The target is a KOW domain-containing protein from fungi, and the sequence used here may be just one domain of it.

Target sequence: MSSTLSKDLRAKHNVRSIPVVKGDEVIVTRGTHKGREGKVINVYRKKWVIHIDHLVREKVSGKSAPIGIHPSNVAITTLKINKDREEILKRKAAGREARAN

The starting binder is a nanobody of 121 residues: QVQLVESGGGLVQPGGSLRLSCAASGISSDDYNQGWYRQAPGKQRELVARSYDDGGIRYADSVKGRFTISRDNDKSTVYLQMNSLKPEDTAVYYCNILYIDDDSGDVYRSWGQGTQVTVSS

Structure prediction before any mutation:
Amino acid sequence: MSSTLSKDLRAKHNVRSIPVVKGDEVIVTRGTHKGREGKVINVYRKKWVIHIDHLVREKVSGKSAPIGIHPSNVAITTLKINKDREEILKRKAAGREARAN
Amino acid sequence: QVQLVESGGGLVQPGGSLRLSCAASGISSDDYNQGWYRQAPGKQRELVARSYDDGGIRYADSVKGRFTISRDNDKSTVYLQMNSLKPEDTAVYYCNILYIDDDSGDVYRSWGQGTQVTVSS
């Protein structure tokens, strides 16, 4: 369940994509909600859906429900960084360097 | 090669007002998100106000009712009117633009250099 990085993040990390996680900031790149930004608040890997903060639809009752977005339809603009993410980024960057040779 | 130029920062007394401007150049599309973030010393950068290409607007809770973002598409410029300023609004304010290239699907993000806003007696 990977999402593409924004161009500045690709240049910074030498990585094109990474599995999206809760806490990442993203922009919707396709569909009805194209252009909407927000923080990922839920990742449902079996359903292939993420929820983005403040991206909701109103039900008939007047209450809000989160809109499900497929990870292929977003790009990551801010990475949630931790040790696991740094190792994934380093591994992917090393793989790209090796293939470029 | 998008370039962002912020202006309008400065020193102001509590309760005062400032108007920030962010002019963008090098954009080939009118469909972009543009807005303001701020970073106080020792804190992480936080969203202040965002103007989306679909006309939507979002404010941080701490500035609602006091700050107003507006947008002039002809000049590719956003403005942040800051009223009723408080010492806790002291920070470097950064303009940010984010857009999607329709041909490639690539997402581009650019930051300004920042403009200092200081609210002090």
């Amino acid at each position: 369940m990977s999402s593409t990085l924004s161009k500045d993040l690709r240049a910074k990390h030498n990585v094109r994509s990474i599995p999206v996680v809760k806490g990442d900031e993203v922009i919707v790149t396709r569909g009805t909600h194209k252009g909407r930004e927000g923080k990922v608040i839920n990742v449902y890997r079996k359903k292939w859906v993420i929820h983005i903060d403040h991206l909701v639809r109103e039900k008939v009752s007047g209450k809000s429900a989160p809109i499900g977005i497929h990870p292929s339809n977003v790009a990551i603009t801010t990475l949630k960084i931790n040790k696991d993410r740094e190792e994934i980024l380093k591994r992917k960057a090393a793989g790209r360097e090796a293939r470029a040779n | 090669q998008v370039q962002l130029v912020e202006s309008g920062g400065g020193l102001v007394q509590p309760g005062g007002s400032l108007r920030l401007s962010c002019a963008a150049s090098g954009i080939s599309s009118d469909d972009y998100n543009q807005g303001w973030y701020r970073q106080a010393p020792g804190k992480q950068r936080e969203l202040v106000a965002r103007s989306y290409d679909d006309g939507g607007i979002r404010y941080a809770d701490s500035v609602k009712g006091r700050f107003t973002i507006s947008r002039d598409n002809d000049k590719s410029t956003v403005y942040l009117q800051m009223n009723s300023l408080k010492p806790e609004d002291t920070a470097v304010y950064y303009c940010n633009i984010l857009y999607i290239d329709d041909d490639s699907g690539d997402v581009y993000r650019s930051w300004g250099q920042g403009t200092q806003v200081t609210v002090s007696s």

The site spans several target strands, where hydrophobic I27 and A75 lie among polar residues such as R36, E37 and T77. A neighbouring loop supplies K34, and a helix supplies the charged K7, D8 and R10. Of the nanobody's three binding loops, CDR1 and CDR2 gather around target E37, while CDR3 covers I27 and reaches the helix.

Every structure and outcome here is computed, and none is measured. Each round mutates the baseline, meaning the best binder so far, and mutation positions always belong to the binder.

Round 1. Does combining N to D at position 33, R to N at 50, L to Y at 98 and R to K at 109 improve recognition of the target?

Prediction: No, recognition worsens greatly. In the baseline, binder N33 hydrogen-bonds to target E37, R50 forms a salt bridge with it and L98 rests against it, while binder R109 pairs with target D8. The variant cannot be placed reliably. Removing a positive charge and adding a negative one beside E37 is a plausible cause.

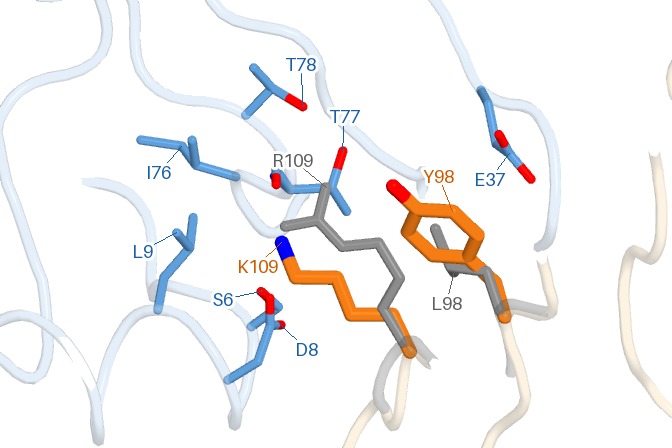
L to Y at 98 and R to K at 109, overlaid on the baseline pose near target D8, E37 and T77, with old side chains gray, new ones orange and target residues blue. The close-ups each come from a single predicted structure, whose polar contacts are dashed; only those that persist from model to model count as bonds in the text.

Round 2. Does combining Y to M at position 52, D to W at 53, L to I at 98 and I to N at 100 sacrifice binding strength?

Prediction: Yes, strength is sacrificed. Binder position 52 shifts from target E37 to R36, the new W53 only grazes the target, and position 98 loses its E37 contact. Binder N100 gains a hydrogen bond to the backbone of target T29 but gives up I27. Lost hydrophobic packing may outweigh that bond, though no mutation is isolated.

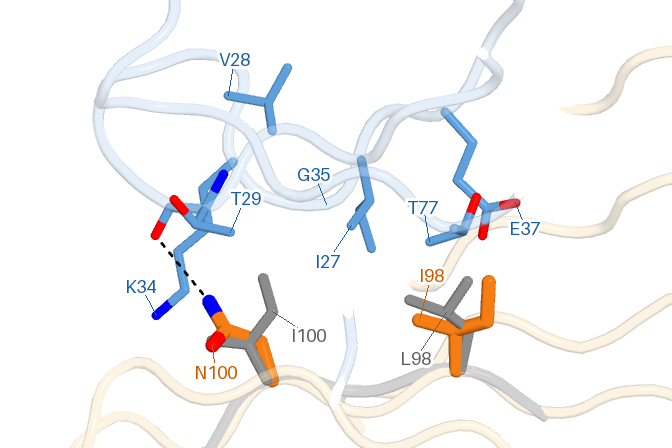
I to N at 100 and L to I at 98, with target I27, T29, K34 and T77.

Round 3. With N to W at position 33, D to K at 53, Y to W at 108 and R to D at 109, is the binder tighter or looser than the baseline?

Prediction: Far looser. No dependable complex emerges, so the old contacts must guide us. Tryptophan probably cannot reproduce the hydrogen bonds from binder N33 to target G35 and E37, and aspartate at 109 would face the like charge of target D8.

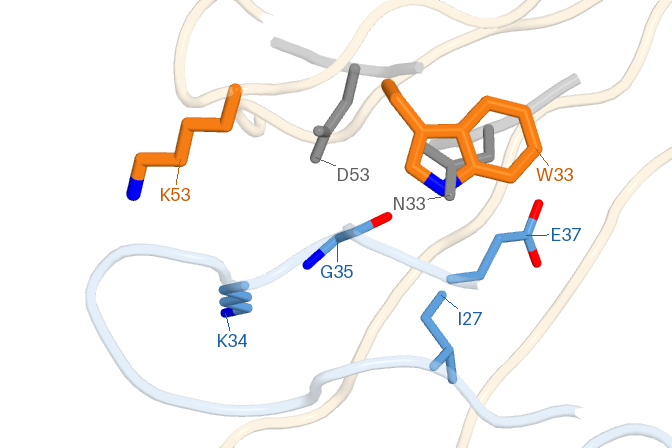
N to W at 33 and D to K at 53, with target K34, G35 and E37.

Round 4. What is the verdict on Y to H at position 52?

Prediction: Neutral, so the baseline stays. This CDR2 residue trades contact with target E37 for G35, while binder R50 settles against E37. The tyrosine therefore seems replaceable.

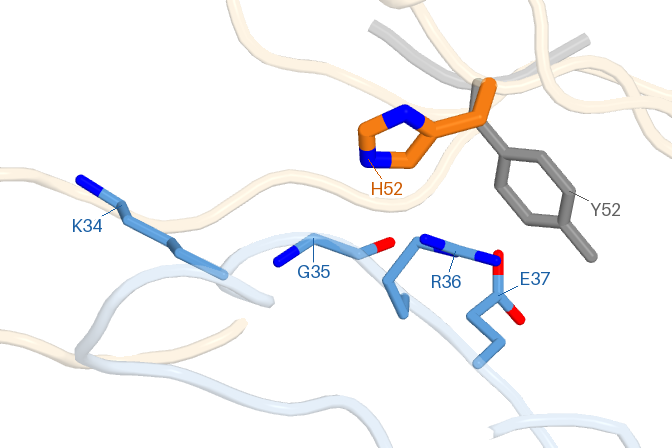
Y to H at 52, with target G35, R36 and E37.

Round 5. Does D to Y at position 106 confer improved recognition of the target?

Prediction: No, recognition worsens. In CDR3, D106 forms salt bridges with target K7 and R10. Tyrosine lies against both but has no charge to offer them, which suggests that this helix rewards charge pairing more than bulk.

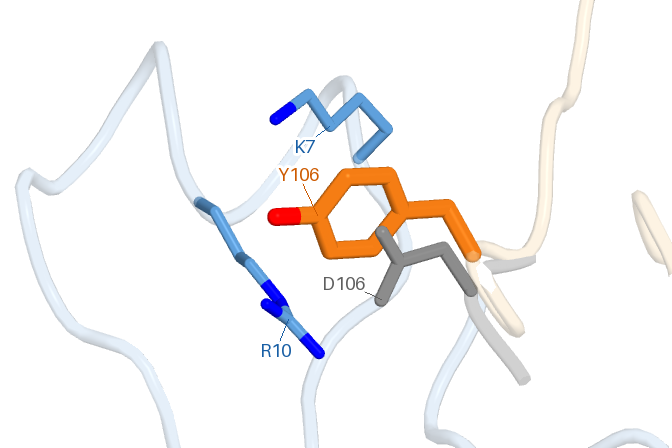
D to Y at 106, with target K7 and R10.

Round 6. Do Y to F at position 52, D to H at 53 and V to N at 107 cost binding strength?

Prediction: Yes, a great deal. Binder V107 normally nestles against target S6, I27 and A75, with its backbone hydrogen-bonded to that of K7. The variant's position is uncertain, but burying a polar amide in that largely nonpolar spot could be costly. The CDR2 mutations may also contribute.

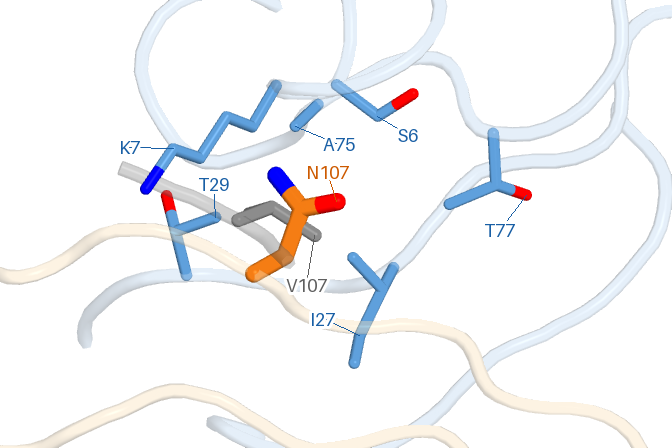
V to N at 107, with target S6, K7, I27 and A75.

Round 7. Do Y to I at position 52, I to G at 100 and Y to P at 108 make a tighter or a looser binder?

Prediction: Much looser. There is no trustworthy structure to inspect. Glycine removes the side chain with which binder I100 covers target I27, T29 and K34, and proline replaces the tyrosine lying against target K7. Both could also reshape CDR3, since glycine frees a backbone and proline restricts it.

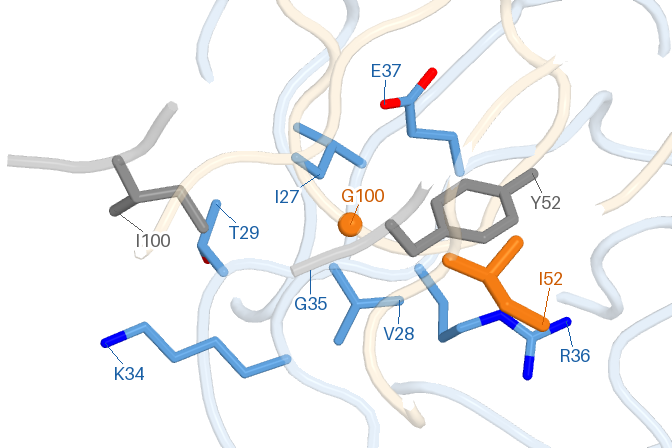
I to G at 100 and Y to I at 52, overlaid on the baseline pose near target I27, K34 and E37.

Round 8. What is the verdict on Y to Q at position 108?

Prediction: Detrimental. The tyrosine leans on target K7, whereas glutamine only brushes K7 and D8. Binder D106 also loses its salt bridge to K7, and binder R58 its hydrogen bond to target H54, despite gains at binder R50 and R109. The ring may help hold the lysine where D106 can reach it.

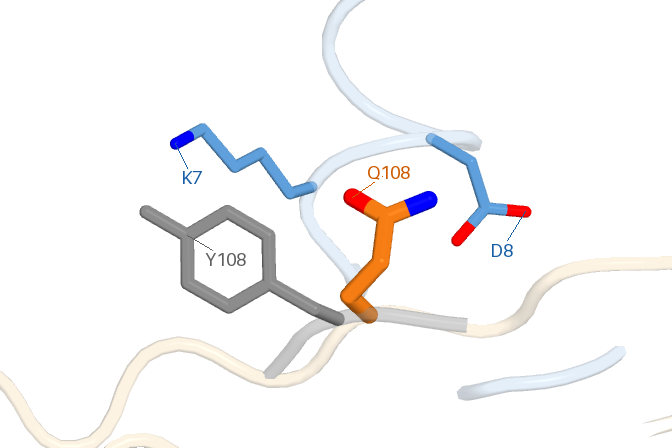
Y to Q at 108, with target K7 and D8.

Round 9. Do I to V at position 100, V to L at 107, Y to I at 108 and R to F at 109 improve recognition?

Prediction: No, it worsens sharply. The model finds no convincing placement. These mutations alter the side chains fitted around target I27, remove the ring beside K7 and eliminate the charge facing D8. Hydrophobic character alone appears insufficient for CDR3.

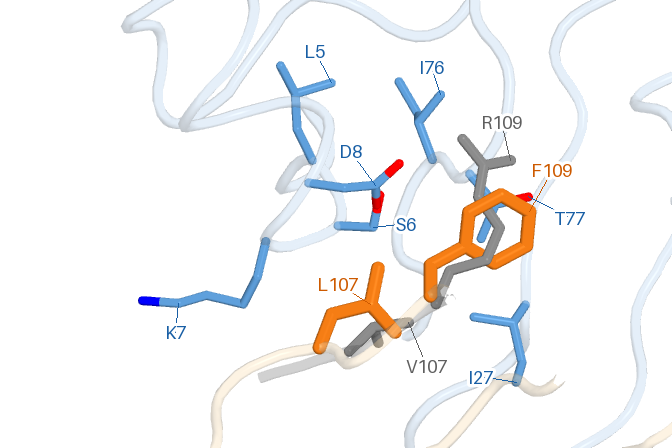
V to L at 107 and R to F at 109, overlaid on the baseline pose near target S6, D8, I27 and T77.

Round 10. Do Y to T at position 52, L to F at 98, V to I at 107 and Y to F at 108 sacrifice binding strength?

Prediction: Yes, severely. Binder L98 and V107 both meet target I27 in the baseline, and both grow larger here. Crowding is a reasonable guess, but the complex is too uncertain to confirm it.

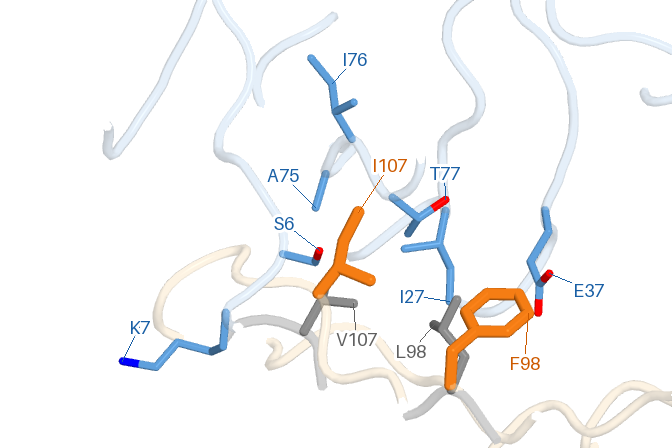
V to I at 107 and L to F at 98, overlaid on the baseline pose near target I27, A75 and T77.

Round 11. With Y to D at position 52, G to Y at 56, L to I at 98 and R to Q at 109, is the binder tighter or looser?

Prediction: Tighter, and this variant becomes the baseline. Binder Y56 lies against target R36, where glycine made no lasting contact, while D52 leaves target E37 and only skims G35 and R36. Binder I98 keeps target I27 and T77 but releases E37. Binder Q109 swaps the salt bridge to target D8 for a hydrogen bond and retains the bond to the T77 backbone.

Elsewhere, binder R58 leaves target H54 to form a salt bridge with E37, and binder Y37 hydrogen-bonds to target E25. Aromatic rings often pair well with arginine, making Y56 an attractive explanation, but the gain belongs to the whole set.

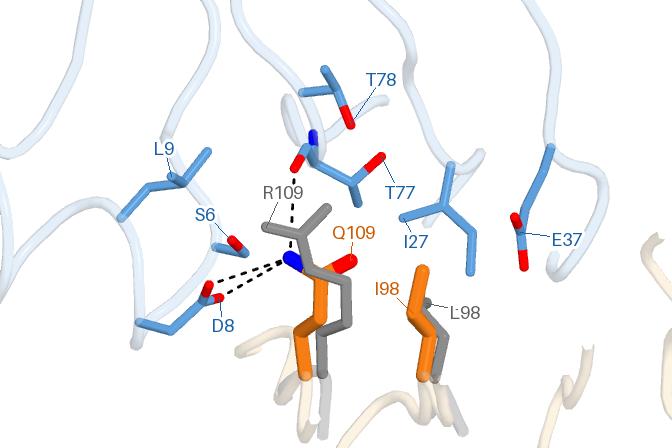
R to Q at 109 and L to I at 98, with target D8, I27, E37 and T77.

Round 12. What is the verdict on S to A at position 29?

Prediction: Neutral, and the mutation is not kept. Neither side chain at this CDR1 position engages the target consistently, so losing the hydroxyl probably matters little.

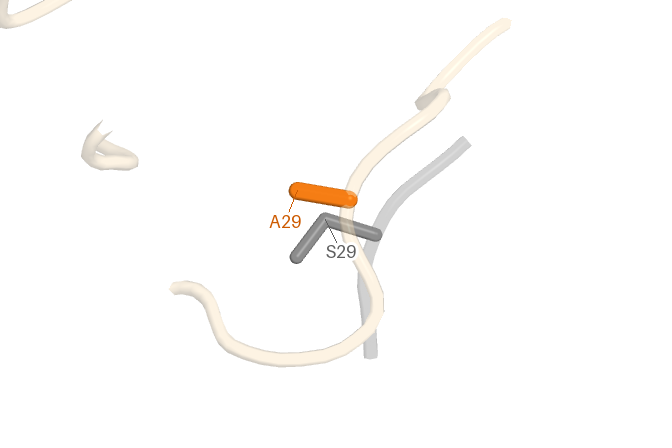
S to A at 29, with no target residue near enough to draw.

Round 13. Do Y to K at position 56, I to V at 100, D to F at 106 and V to Y at 107 confer improved recognition?

Prediction: No, recognition is far worse. With no reliable arrangement to examine, several causes remain possible. Lysine would bring positive charge to target R36, phenylalanine cannot form salt bridges with target K7 and R10, and tyrosine may overfill the space beside target I27 and A75.

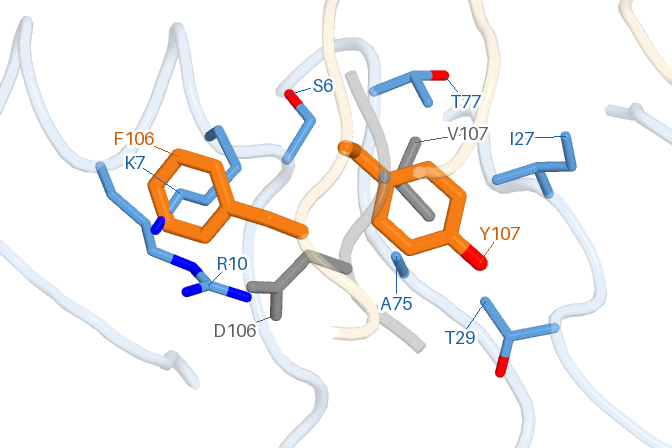
V to Y at 107 and D to F at 106, overlaid on the baseline pose near target K7, R10, I27 and A75.

Round 14. Do R to P at position 50, Y to S at 56, G to P at 105 and D to G at 106 sacrifice binding strength?

Prediction: Yes, heavily. The variant has no well-defined fit. It lacks the arginine at 50 that pairs with target E37, the ring against R36 and the aspartate that pairs with K7 and R10. Both ends of the interface probably suffer, and the prolines may distort the backbone.

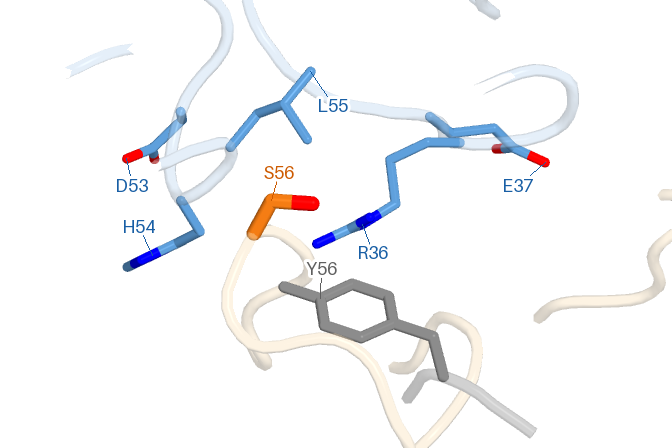
Y to S at 56, overlaid on the baseline pose near target R36, E37 and H54.

Round 15. Relative to the baseline, does D to L at position 52 give a tighter or a looser binder?

Prediction: Tighter, and the mutation joins the baseline. Aspartate hardly reaches target G35 and R36, whereas leucine fits against R36 and E37, although binder Y37 loses its hydrogen bond to target E25. Charged side chains have nonpolar stems that leucine can cover. Removing a negative charge near target E37 may help too.

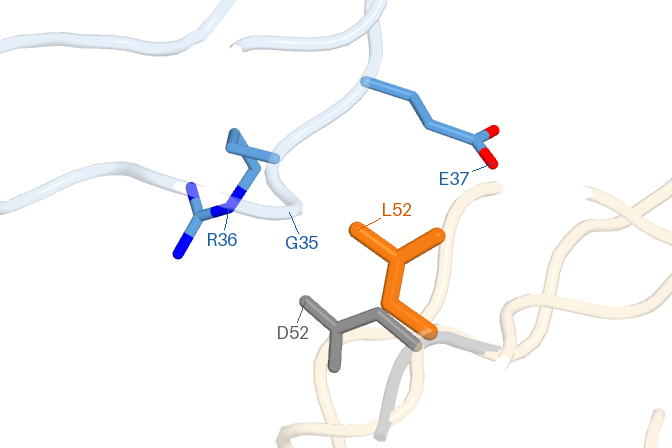
D to L at 52, with target G35, R36 and E37.

Round 16. What is the verdict on L to V at position 52, G to P at 105, D to S at 106 and Y to Q at 108?

Prediction: Strongly detrimental. In the binder, the shorter V52 falls out of steady contact, P105 makes only glancing contacts, and S106 and Q108 scarcely reach target K7. The salt bridges from position 106 disappear, as do those from binder R58 to target E25 and E37. The losses at 106 and 108 echo rounds 5 and 8, so they probably contribute.

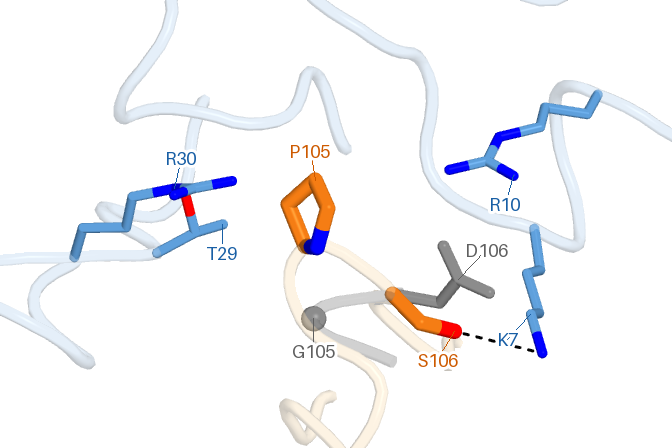
D to S at 106 and G to P at 105, with target K7, R10, T29 and R30.

Round 17. Do S to A at position 29, D to S at 53 and Y to W at 99 confer improved recognition?

Prediction: Yes, recognition improves, and all three are carried forward. None of these positions holds a steady target contact before or after, so direct contacts do not explain the gain. Binder R50 and R58 add packing against target E37 and G38 respectively, while binder I98 leaves target I27. An indirect effect on loop shape or charge is possible.

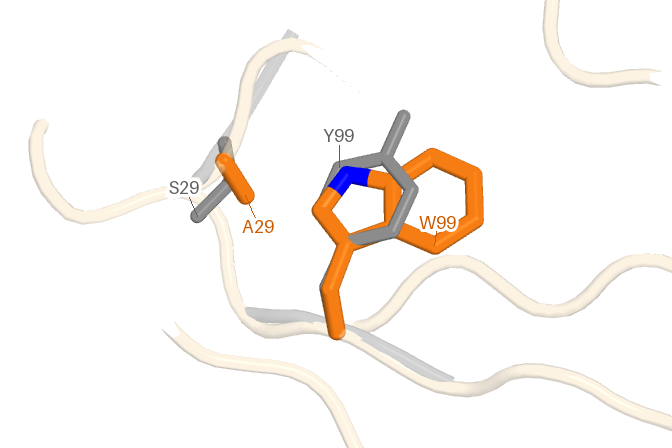
S to A at 29 and Y to W at 99, with no target residue near enough to draw.

The best design overall combines the mutations of rounds 11, 15 and 17. It is predicted to be a far better binder than the start, with a confidently modelled interface.

Final sequence: QVQLVESGGGLVQPGGSLRLSCAASGISADDYNQGWYRQAPGKQRELVARSLSDGYIRYADSVKGRFTISRDNDKSTVYLQMNSLKPEDTAVYYCNIIWIDDDSGDVYQSWGQGTQVTVSS

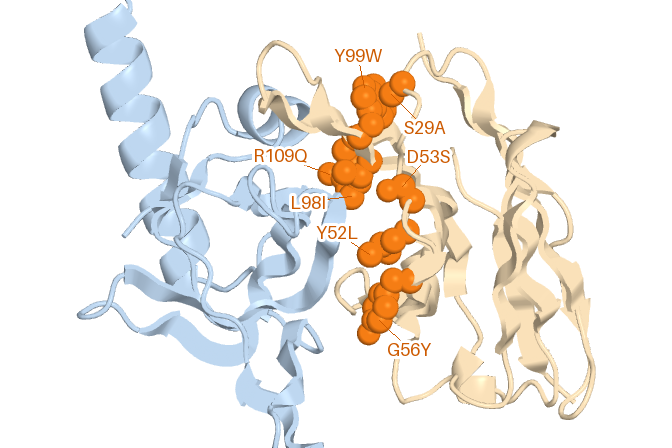
The whole final complex, with the target pale blue, the binder pale orange and side chains that differ from the start as orange spheres.

What does this target want from a binder? Along its helix, the predictions favor a negative charge at binder position 106 for target K7 and R10, and an aromatic ring at 108 against K7. Single mutations support both choices. At binder position 109, glutamine can serve target D8 without a charge.

Over the strands, the predictions favor branched hydrophobic side chains: binder I98 against target T77, I100 against target I27 and K34, and V107 against target S6, I27 and A75. Around target E37, they favor hydrogen bonding from binder N33 and positive charge from R50 and R58, with binder Y56 covering target R36. These preferences rest on modelled contacts and grouped mutations, so they are less certain than the preference for leucine over aspartate at binder position 52.

The predictions argue against acidic side chains facing target E37 or D8, against removing the charge at binder 106 or the ring at 108, and, more tentatively, against polar or larger residues at 107 and new glycines or prolines in the contacting loops.